The target was a hemerythrin-like domain-containing protein from Rhizobiaceae.

Target sequence: METTASSLTASEVRALEDKHRDLLILCLKLEELAADFDTGEIPRGIQKVAKHIEPLVAAAHTLEEQKFYPDLELHAGSCFGSLLLDQVKSEHRVDRRAARELSLTLAAVARKRCRLSLETVAHMVRGFQEAVRRHITAEQMLLQQLLNVEPETQVFPT

Starting minibinder sequence: SSPPERLVELLLESIAEYQRRIREIEDSEDGDSEEGRAEVKRLERRISLYRSIAFFIIIMFLN

Folding the sequences together gives this model.
């Protein structure tokens, strides 16, 4: 019997799901911060949350770019995957910039040196975490479909 | 059209081609064979994947 092989191993799927879970936990903490900002509160622990934003986003992006989207490319055919991966990398650069800006903004709030109102910061926080949630939801749905499909067969010289 | 729009168009064209191939197999003498049914199922799974990719692109890059 043919072993249906995705380029993704079971370990790699678990790693992707773990990075997505870490980001969803971060999103919960960010929503808690935004809620506190709505009341005018600057809670303790903002700096700890802020310092985790960029590393968690980068870790997910690395795994997505190195494993997830290349495997999707394999299953979708090279011309589709090349175009999709390029678009994804471009969006990831934008997302990492947004993550850096949010991290710096929250650090400034923690030091009481932020020029933005807490209302504005809360909007930034919510916009960021909503975009992250949307991205993860879409990728998890796509992952489910990817795991059900065999890679496109290629002919190689021997 | 934009690169994301072109990707969706390519995916929809591929789906249409796979649907034609399914109909050809089902209309053939071999359509009811184990090999024919396996090939149809393979194509249906690819159609499902392509629809999911198109939906992903629409949600992520066209909204």
């Amino acid at each position: 019997m043919e072993t249906t092989a995705s380029s993704l191993t079971a370990s790699e799927v678990r790693a992707l799901e773990d990075k997505h879970r870490d980001l969803l936990i971060l999103c919960l903490k960010l929503e808690e911060l935004a809620a506190d900002f709505d009341t005018g509160e600057i809670p303790r622990g903002i700096q700890k949350v802020a310092k985790h934003i960029e590393p968690l986003v980068a870790a997910a992006h690395t795994l997505e770019e190195q494993k997830f989207y290349p495997d999707l490319e394999l299953h979708a055919g090279s011309c589709f995957g090349s175009l999709l991966l390029d678009q994804v990398k471009s969006e990831h650069r934008v997302d990492r910039r947004a993550a850096r800006e949010l991290s710096l903004t929250l650090a400034a709030v923690a030091r009481k040196r932020c020029r933005l109102s807490l209302e504005t910061v809360a909007h930034m926080v919510r916009g960021f975490q909503e975009a992250v949630r949307r991205h993860i939801t879409a990728e998890q749905m796509l992952l489910q479909q990817l795991l059900n499909v065999e890679p496109e067969t290629q002919v190689f010289p021997t | 059209s934009s690169p994301p729009e072109r990707l969706v168009e390519l995916l929809l064209e591929s789906i249409a081609e796979y649907q034609r191939r399914i109909r050809e197999i089902e209309d053939s003498e071999d359509g009811d064979s184990e090999e024919g049914r396996a090939e149809v199922k393979r194509l249906e799974r690819r159609i499902s994947l392509y629809r999911s990719i198109a939906f992903f692109i629409i949600i992520m890059f066209l909204n």

All structures and binding effects described here were computed, and would need experiments to confirm them.

With R45V/I53S, predicted binding came out far weaker than for the starting design, which remained the incumbent. On the binder's second helix, R45 had hydrogen-bonded to the backbone of target N148, and I53 had rested against target L72. The variant could not be placed reliably on the target. Valine cannot make that side-chain hydrogen bond and serine is a poor partner for leucine, so either substitution may have contributed.

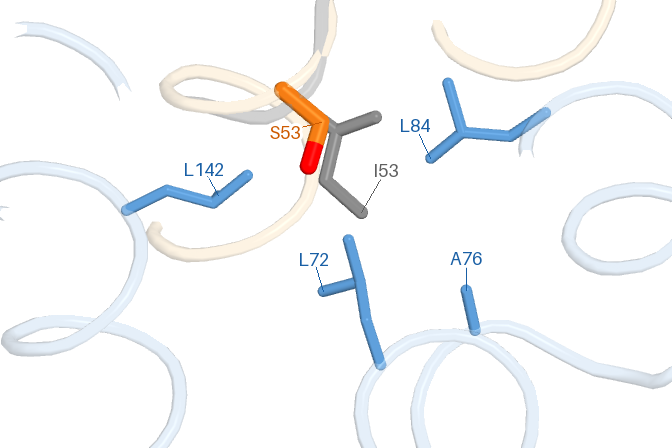
I53S laid onto the earlier pose, with the old side chain in gray, the new one in orange, and target L72, A76, L84 and L142 in blue. Here and below, any dashes link polar atoms that lie close in one sampled model; the discussion ignores those that don't recur across predictions.

When R46Y/I53A was introduced, predicted binding improved, and this design became the incumbent. Binder R46 had formed a salt bridge with target E152 and hydrogen bonds to the backbone of H75 and E150; tyrosine instead lay against target H75 and V149. Binder A53 gave up target L72 and only grazed L142. Elsewhere, binder L10 and L11 reached target C79 and binder L49 reached target L146, while binder S48 and Y50 lost hydrogen bonds to target Q145 and A76. Closer nonpolar packing may have outweighed the polar losses, though neither substitution could be credited alone.

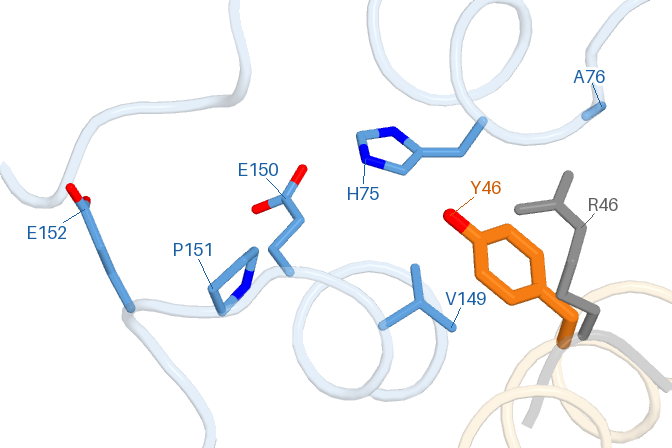
R46Y beside target H75, A76, V149, E150, P151 and E152.

In the case of Y46E/S48E, modelled binding suffered greatly, and no dependable pose emerged. The design removed the ring that had covered target H75 and V149, and replaced a serine at the fringe of target Q145. Bringing carboxylates to this face of the second helix probably cost both packing and hydration.

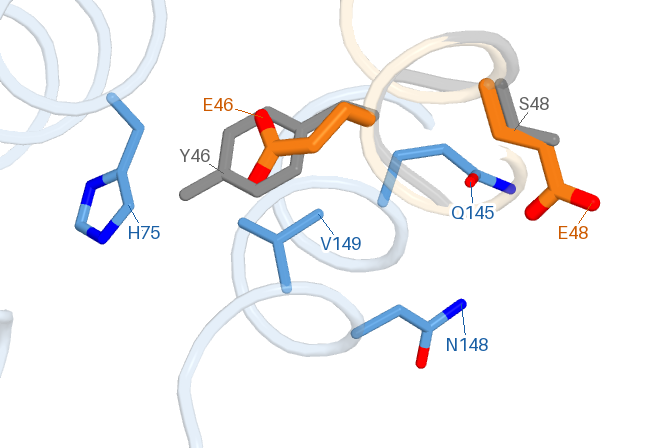
Y46E/S48E laid onto the earlier pose, near target H75, Q145, N148 and V149.

With Y46R/L49I, computed binding was far weaker than the incumbent's. Binder L49 had been seated among target L72, Q145, L146 and V149, next to the patch covered by binder Y46. The variant's own contacts were uncertain. Because the starting design had accommodated arginine at position 46, suspicion fell on isoleucine, whose branch near the backbone may fit this site poorly, although loss of the tyrosine could also have mattered.

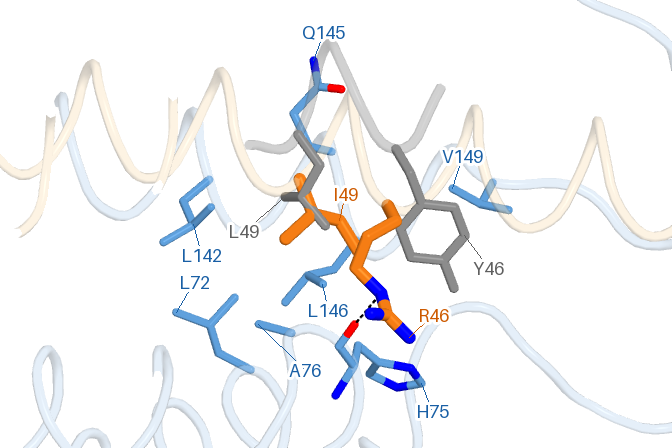
Y46R/L49I among target L72, H75, Q145, L146 and V149.

When Y46Q/F56Q was introduced, predicted binding weakened sharply, leaving no well-defined complex. Besides removing the tyrosine, the design withdrew binder F56 from a pocket formed by target Y69, A138, E139 and L142. A flexible, polar glutamine would be expected to replace little of the broad contact that either ring had supplied.

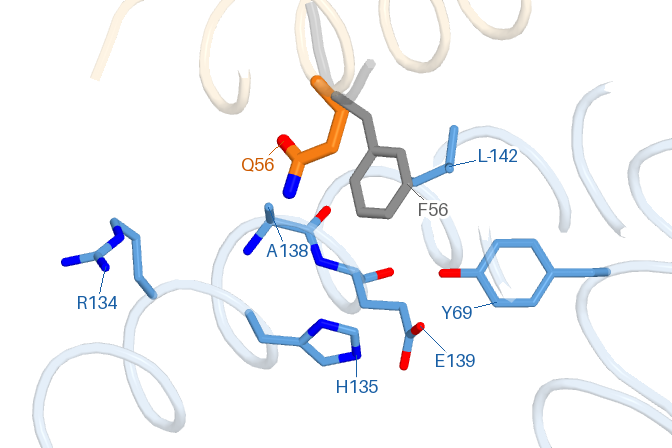
F56Q laid onto the earlier pose, with target Y69, A138, E139 and L142.

As for L11M/Y50F, modelled binding suffered. On the binder's first helix, M11 kept target F80 but lost C79. Binder F50 touched target A76 and F80, but lacked the hydroxyl with which tyrosine had bonded to the backbone of target H75. The binder shifted, gaining contacts with target R134, A138 and L142 while its R45 and Y46 lost their holds on target N148 and H75. The new packing apparently did not repay these losses.

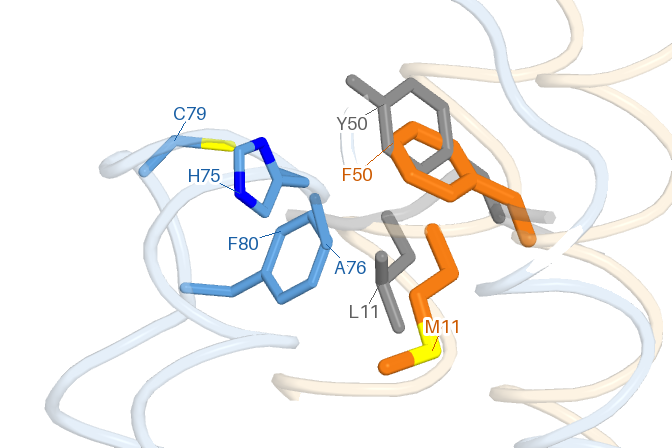
L11M/Y50F near target H75, A76, C79 and F80.

With L49I/S52D, predicted binding fell far below the incumbent's, and the binder found no convincing placement. Binder S52 had lain against target Q145, which also bordered binder L49. Aspartate may have been costly to bury beside that largely nonpolar site. This second setback involving L49I fitted a preference for leucine's shape, but again did not isolate it.

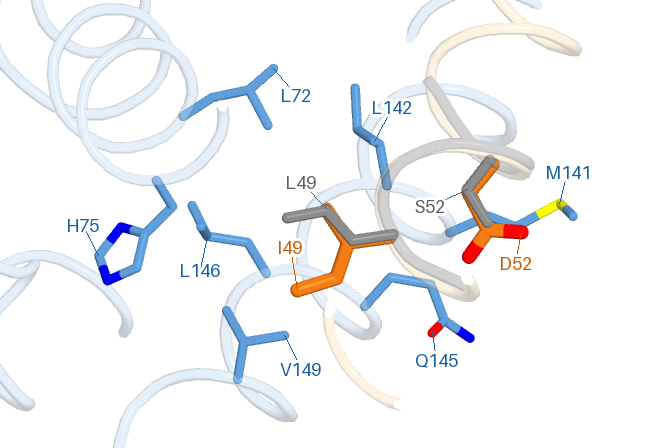
L49I/S52D laid onto the earlier pose, with target L72, M141, L142, Q145, L146 and V149.

When L49P/Y50A was introduced, computed binding weakened greatly, and no trustworthy pose remained. Proline removed the leucine's packing and probably disturbed the second helix, since it cannot donate a backbone hydrogen bond. Alanine, meanwhile, removed the side chain that had rested on target A76 and bonded to the backbone of target H75.

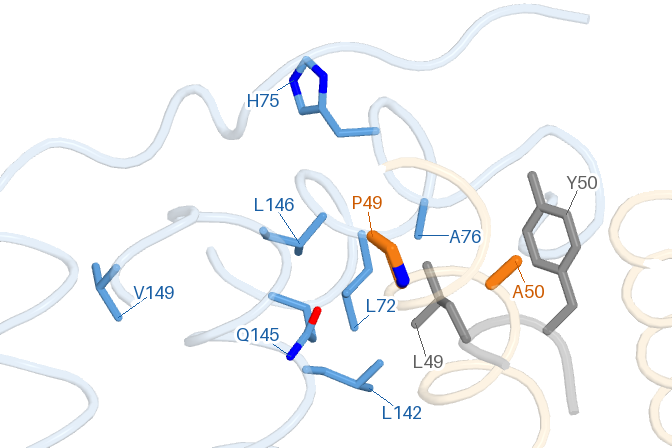
L49P/Y50A among target L72, H75, A76, Q145, L146 and V149.

In the case of L10M/Y50W, predicted binding improved greatly, and both substitutions were carried forward with R46Y/I53A as the new incumbent. Binder M10 spanned target C79 and F80, where leucine had engaged C79. Binder W50 exchanged tyrosine's backbone hydrogen bond for packing across target H75 and A76. Farther along, binder F55 met target M141 and binder I59 met target R134, although binder L11 left target C79. A flexible methionine and a broad indole plausibly covered this surface more fully, but their shares in the gain were not separated.

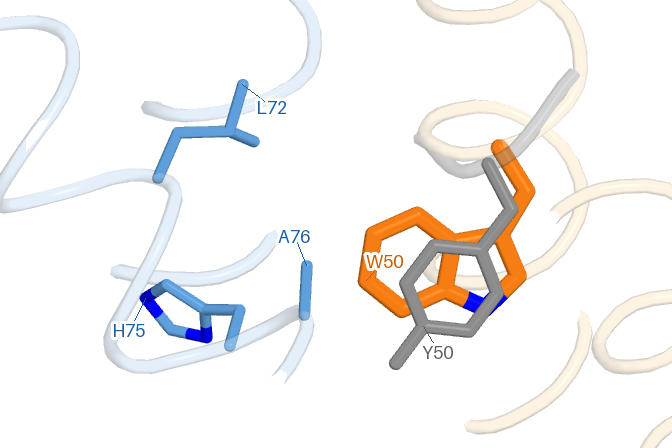
Y50W beside target L72, H75 and A76.

With F56W/N63H, modelled binding came out far weaker than for the incumbent. Binder W56 kept phenylalanine's partners, added target L72, L84 and V88, and hydrogen-bonded to target E139. Position 63, in the binder's terminal loop, had no lasting contact before or after. Elsewhere, binder P3 and M10 lost target Q87 and F80, and binder Y46 lost the hydrogen bond it made to target H75 in the incumbent. The larger ring may have overfilled its pocket and loosened the rest of the interface.

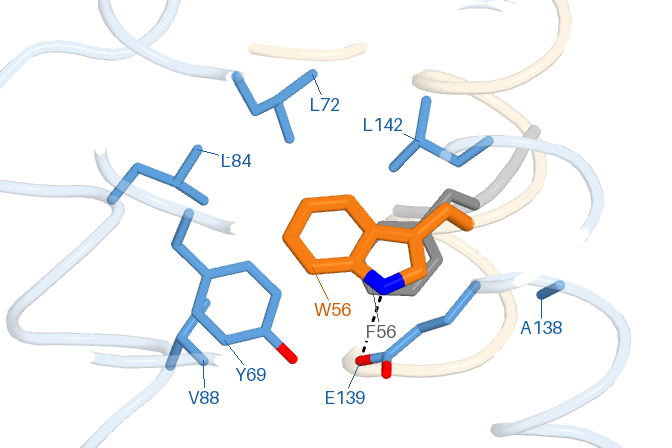
F56W among target Y69, L72, L84, V88, A138, E139 and L142.

When Y46E/I57V was introduced, predicted binding weakened severely. The pose shifted, and binder E46 left target H75 and V149 to hydrogen-bond with target T3. The shorter binder V57 no longer reached target F80, and binder M10 lost both C79 and F80 of the target. The new hydrogen bond thus seemed to reflect a displaced binder more than a useful addition.

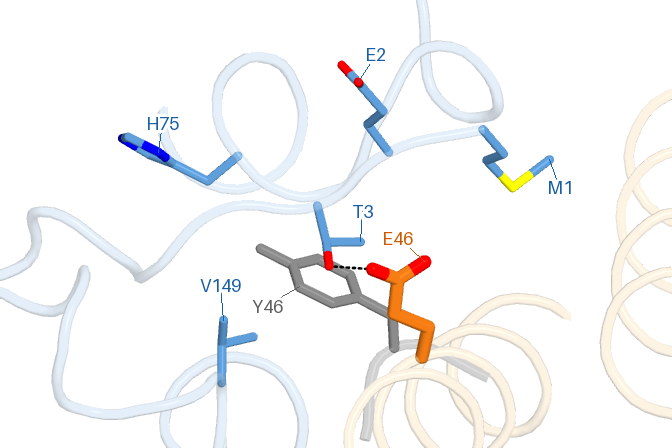
Y46E with target M1, E2, T3, H75 and V149.

As for R6H/L11I, computed binding suffered heavily. Locally, little changed on the first helix: binder position 6 still skimmed target L83, and position 11 still met target F80. Other contacts were traded, with binder L7, R42 and W50 gaining partners while binder P3 left target Q87, binder I57 left target F80, and binder Y46 lost its hydrogen bond. These changes did not clearly explain so large a decline.

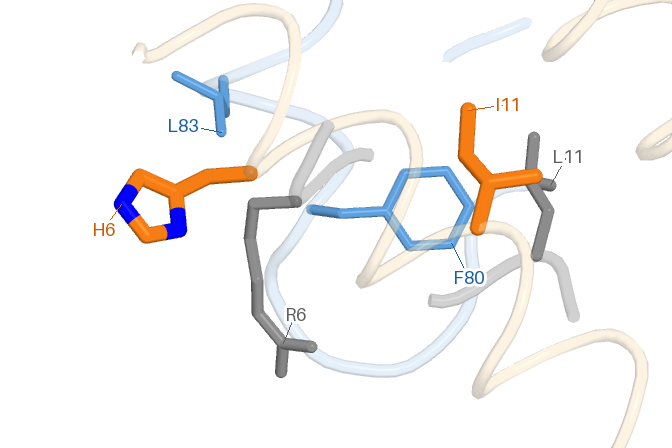
R6H/L11I beside target F80 and L83.

With R45W/L49N, predicted binding was far weaker than the incumbent's, and the complex could not be modelled with confidence. Tryptophan replaced the arginine that had bonded to the backbone of target N148. Asparagine put a short polar amide where leucine had met target L72, L146 and V149, a likely mismatch because those side chains offer no hydrogen-bonding partners.

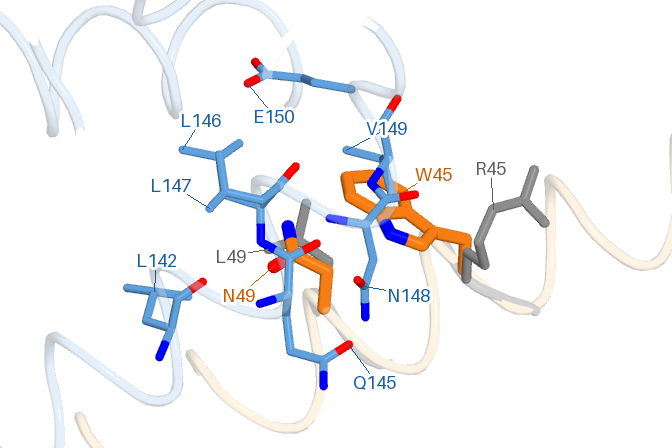
R45W/L49N laid onto the earlier pose, with target Q145, L146, N148 and V149.

When L7Y/S52M was introduced, modelled binding dropped steeply. Binder L7 had fitted among target F80, L83 and L84, of which tyrosine retained only L84. Binder M52 extended beyond target Q145 to M141 and L142, but binder L11 lost target F80 and binder L49 lost target L72. Added bulk at either position may have pushed established contacts apart.

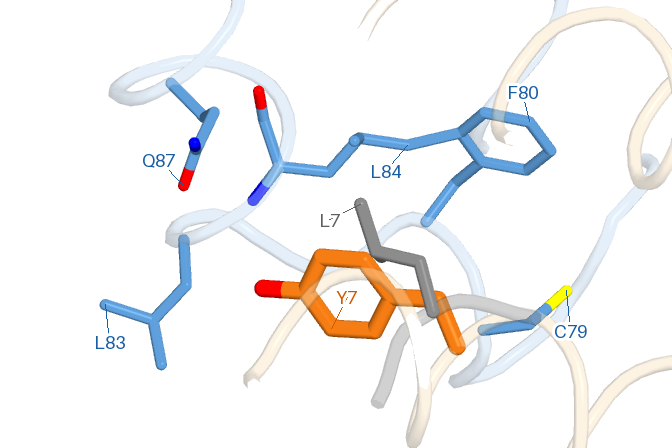
L7Y near target C79, F80, L83, L84 and Q87.

In the case of L11A/S48E, predicted binding was essentially unaffected, and the incumbent was retained. Binder A11 no longer reached target F80, but binder W50 picked up that residue while leaving target H75, perhaps in compensation. Binder E48, like serine, only brushed target Q145. This tolerance suggested that Y46E had been the larger problem in Y46E/S48E, although that design had a different background.

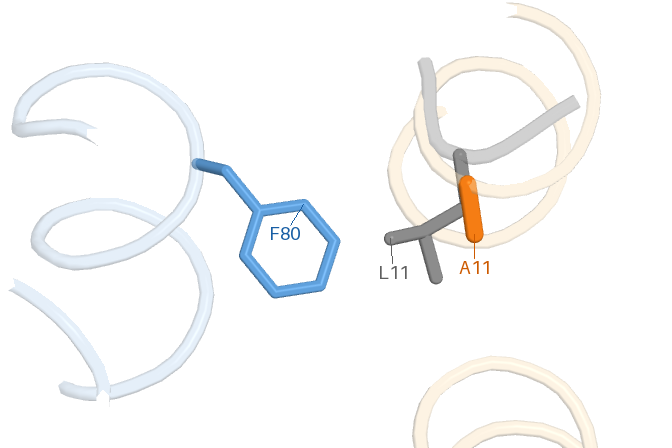
L11A beside target F80.

With L7M/M60H, computed binding came out weaker than for the incumbent. Binder M7 kept target F80, L83 and L84 and added Q87, while binder H60 kept target H135 and added E91. The contacts alone therefore did not account for the decline. Restraining a flexible methionine or partly burying a polar histidine could have carried a cost.

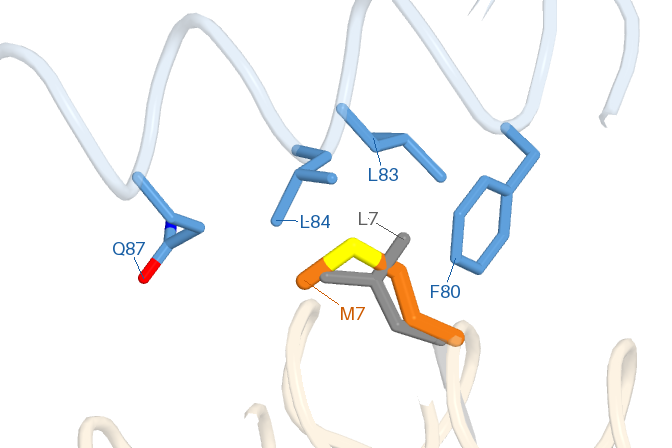
L7M among target F80, L83, L84 and Q87.

When M60Q/F61M was introduced, predicted binding weakened greatly, and the binder's position became uncertain. Near the end of the second helix, binder M60 had leaned on target H135, and binder F61 had covered target Q87, V88 and E91. Making one residue polar and removing the other's ring may have released this end of the interface.

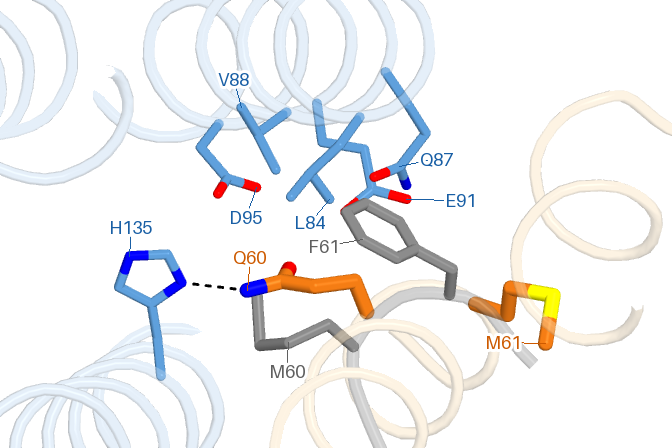
M60Q/F61M near target Q87, V88, E91 and H135.

As for L11M/M60N, modelled binding suffered badly. Binder M11 and N60 still touched target F80 and H135, respectively. Binder R45 gained a salt bridge to target E150, but binder L7 lost target F80 and binder Y46 lost its hydrogen bond to target H75. The contacts gave no clear cause, though the result agreed with the other designs that had placed a polar residue at position 60.

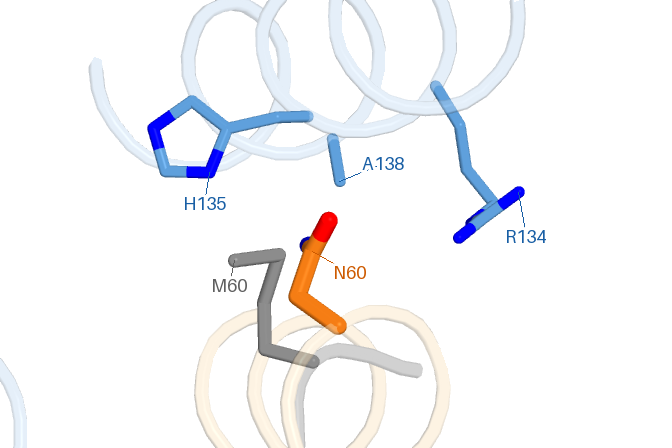
M60N beside target R134, H135 and A138.

With S48D/W50H, predicted binding was far weaker than the incumbent's. Binder D48 stayed at the edge of target Q145. Binder H50 kept target A76 and bonded to the backbone of G77, but no longer covered target H75. Binder R45 and Y46 lost their hydrogen bonds and binder L49 left target L72, while new contacts formed with target F156. The smaller ring may have supported this region less well, and aspartate may also have destabilized the helix.

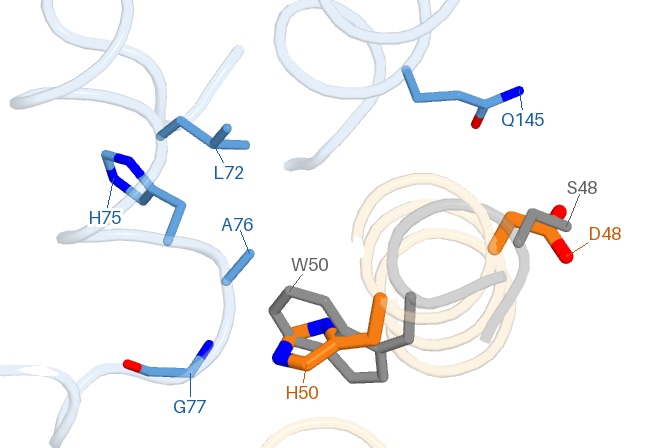
S48D/W50H with target L72, H75, A76, G77 and Q145.

The best design overall was L10M/R46Y/Y50W/I53A, which had a confidently modelled interface and was predicted to bind far better than the starting design.

Final sequence: SSPPERLVEMLLESIAEYQRRIREIEDSEDGDSEEGRAEVKRLERYISLWRSAAFFIIIMFLN

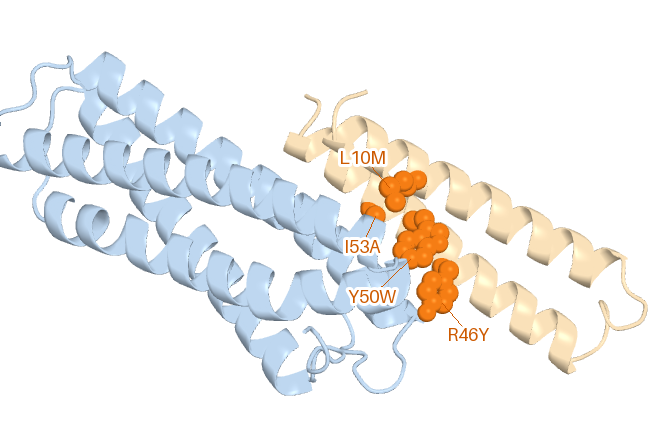
The whole final complex, with the target in pale blue, the binder in pale orange, and the side chains that differ from the start as orange spheres.

Taken together, the predictions favored a largely nonpolar face spread over both binder helices. On the second helix, they favored aromatic residues at 46 and 50, with tyrosine against target H75 and V149 and tryptophan across target H75 and A76. They also favored leucine at 49 among target L72, Q145, L146 and V149, and phenylalanine at 56 in the pocket beside target Y69. Alanine sufficed at 53. Binder R45 supplied a hydrogen bond to target N148 at one end, while the nonpolar binder M60 and F61 covered target H135 and the patch around V88 at the other. Around target C79, F80, L83 and L84, the preferred binder residues were leucine at 7, methionine at 10 and isoleucine at 57. Binder positions 11 and 48 accepted alanine and glutamate together, although other designs that altered them fared worse.

Because substitutions came in pairs, these individual preferences remained inferences. The predictions argued against glutamate or glutamine at binder position 46, against isoleucine, proline or asparagine at 49, against small or polar replacements for the rings at 50 and 56, and against polar residues at 60. They also disfavored extra bulk, as in designs with tyrosine at 7 or tryptophan at 56, when it came with the loss of established contacts elsewhere on the target.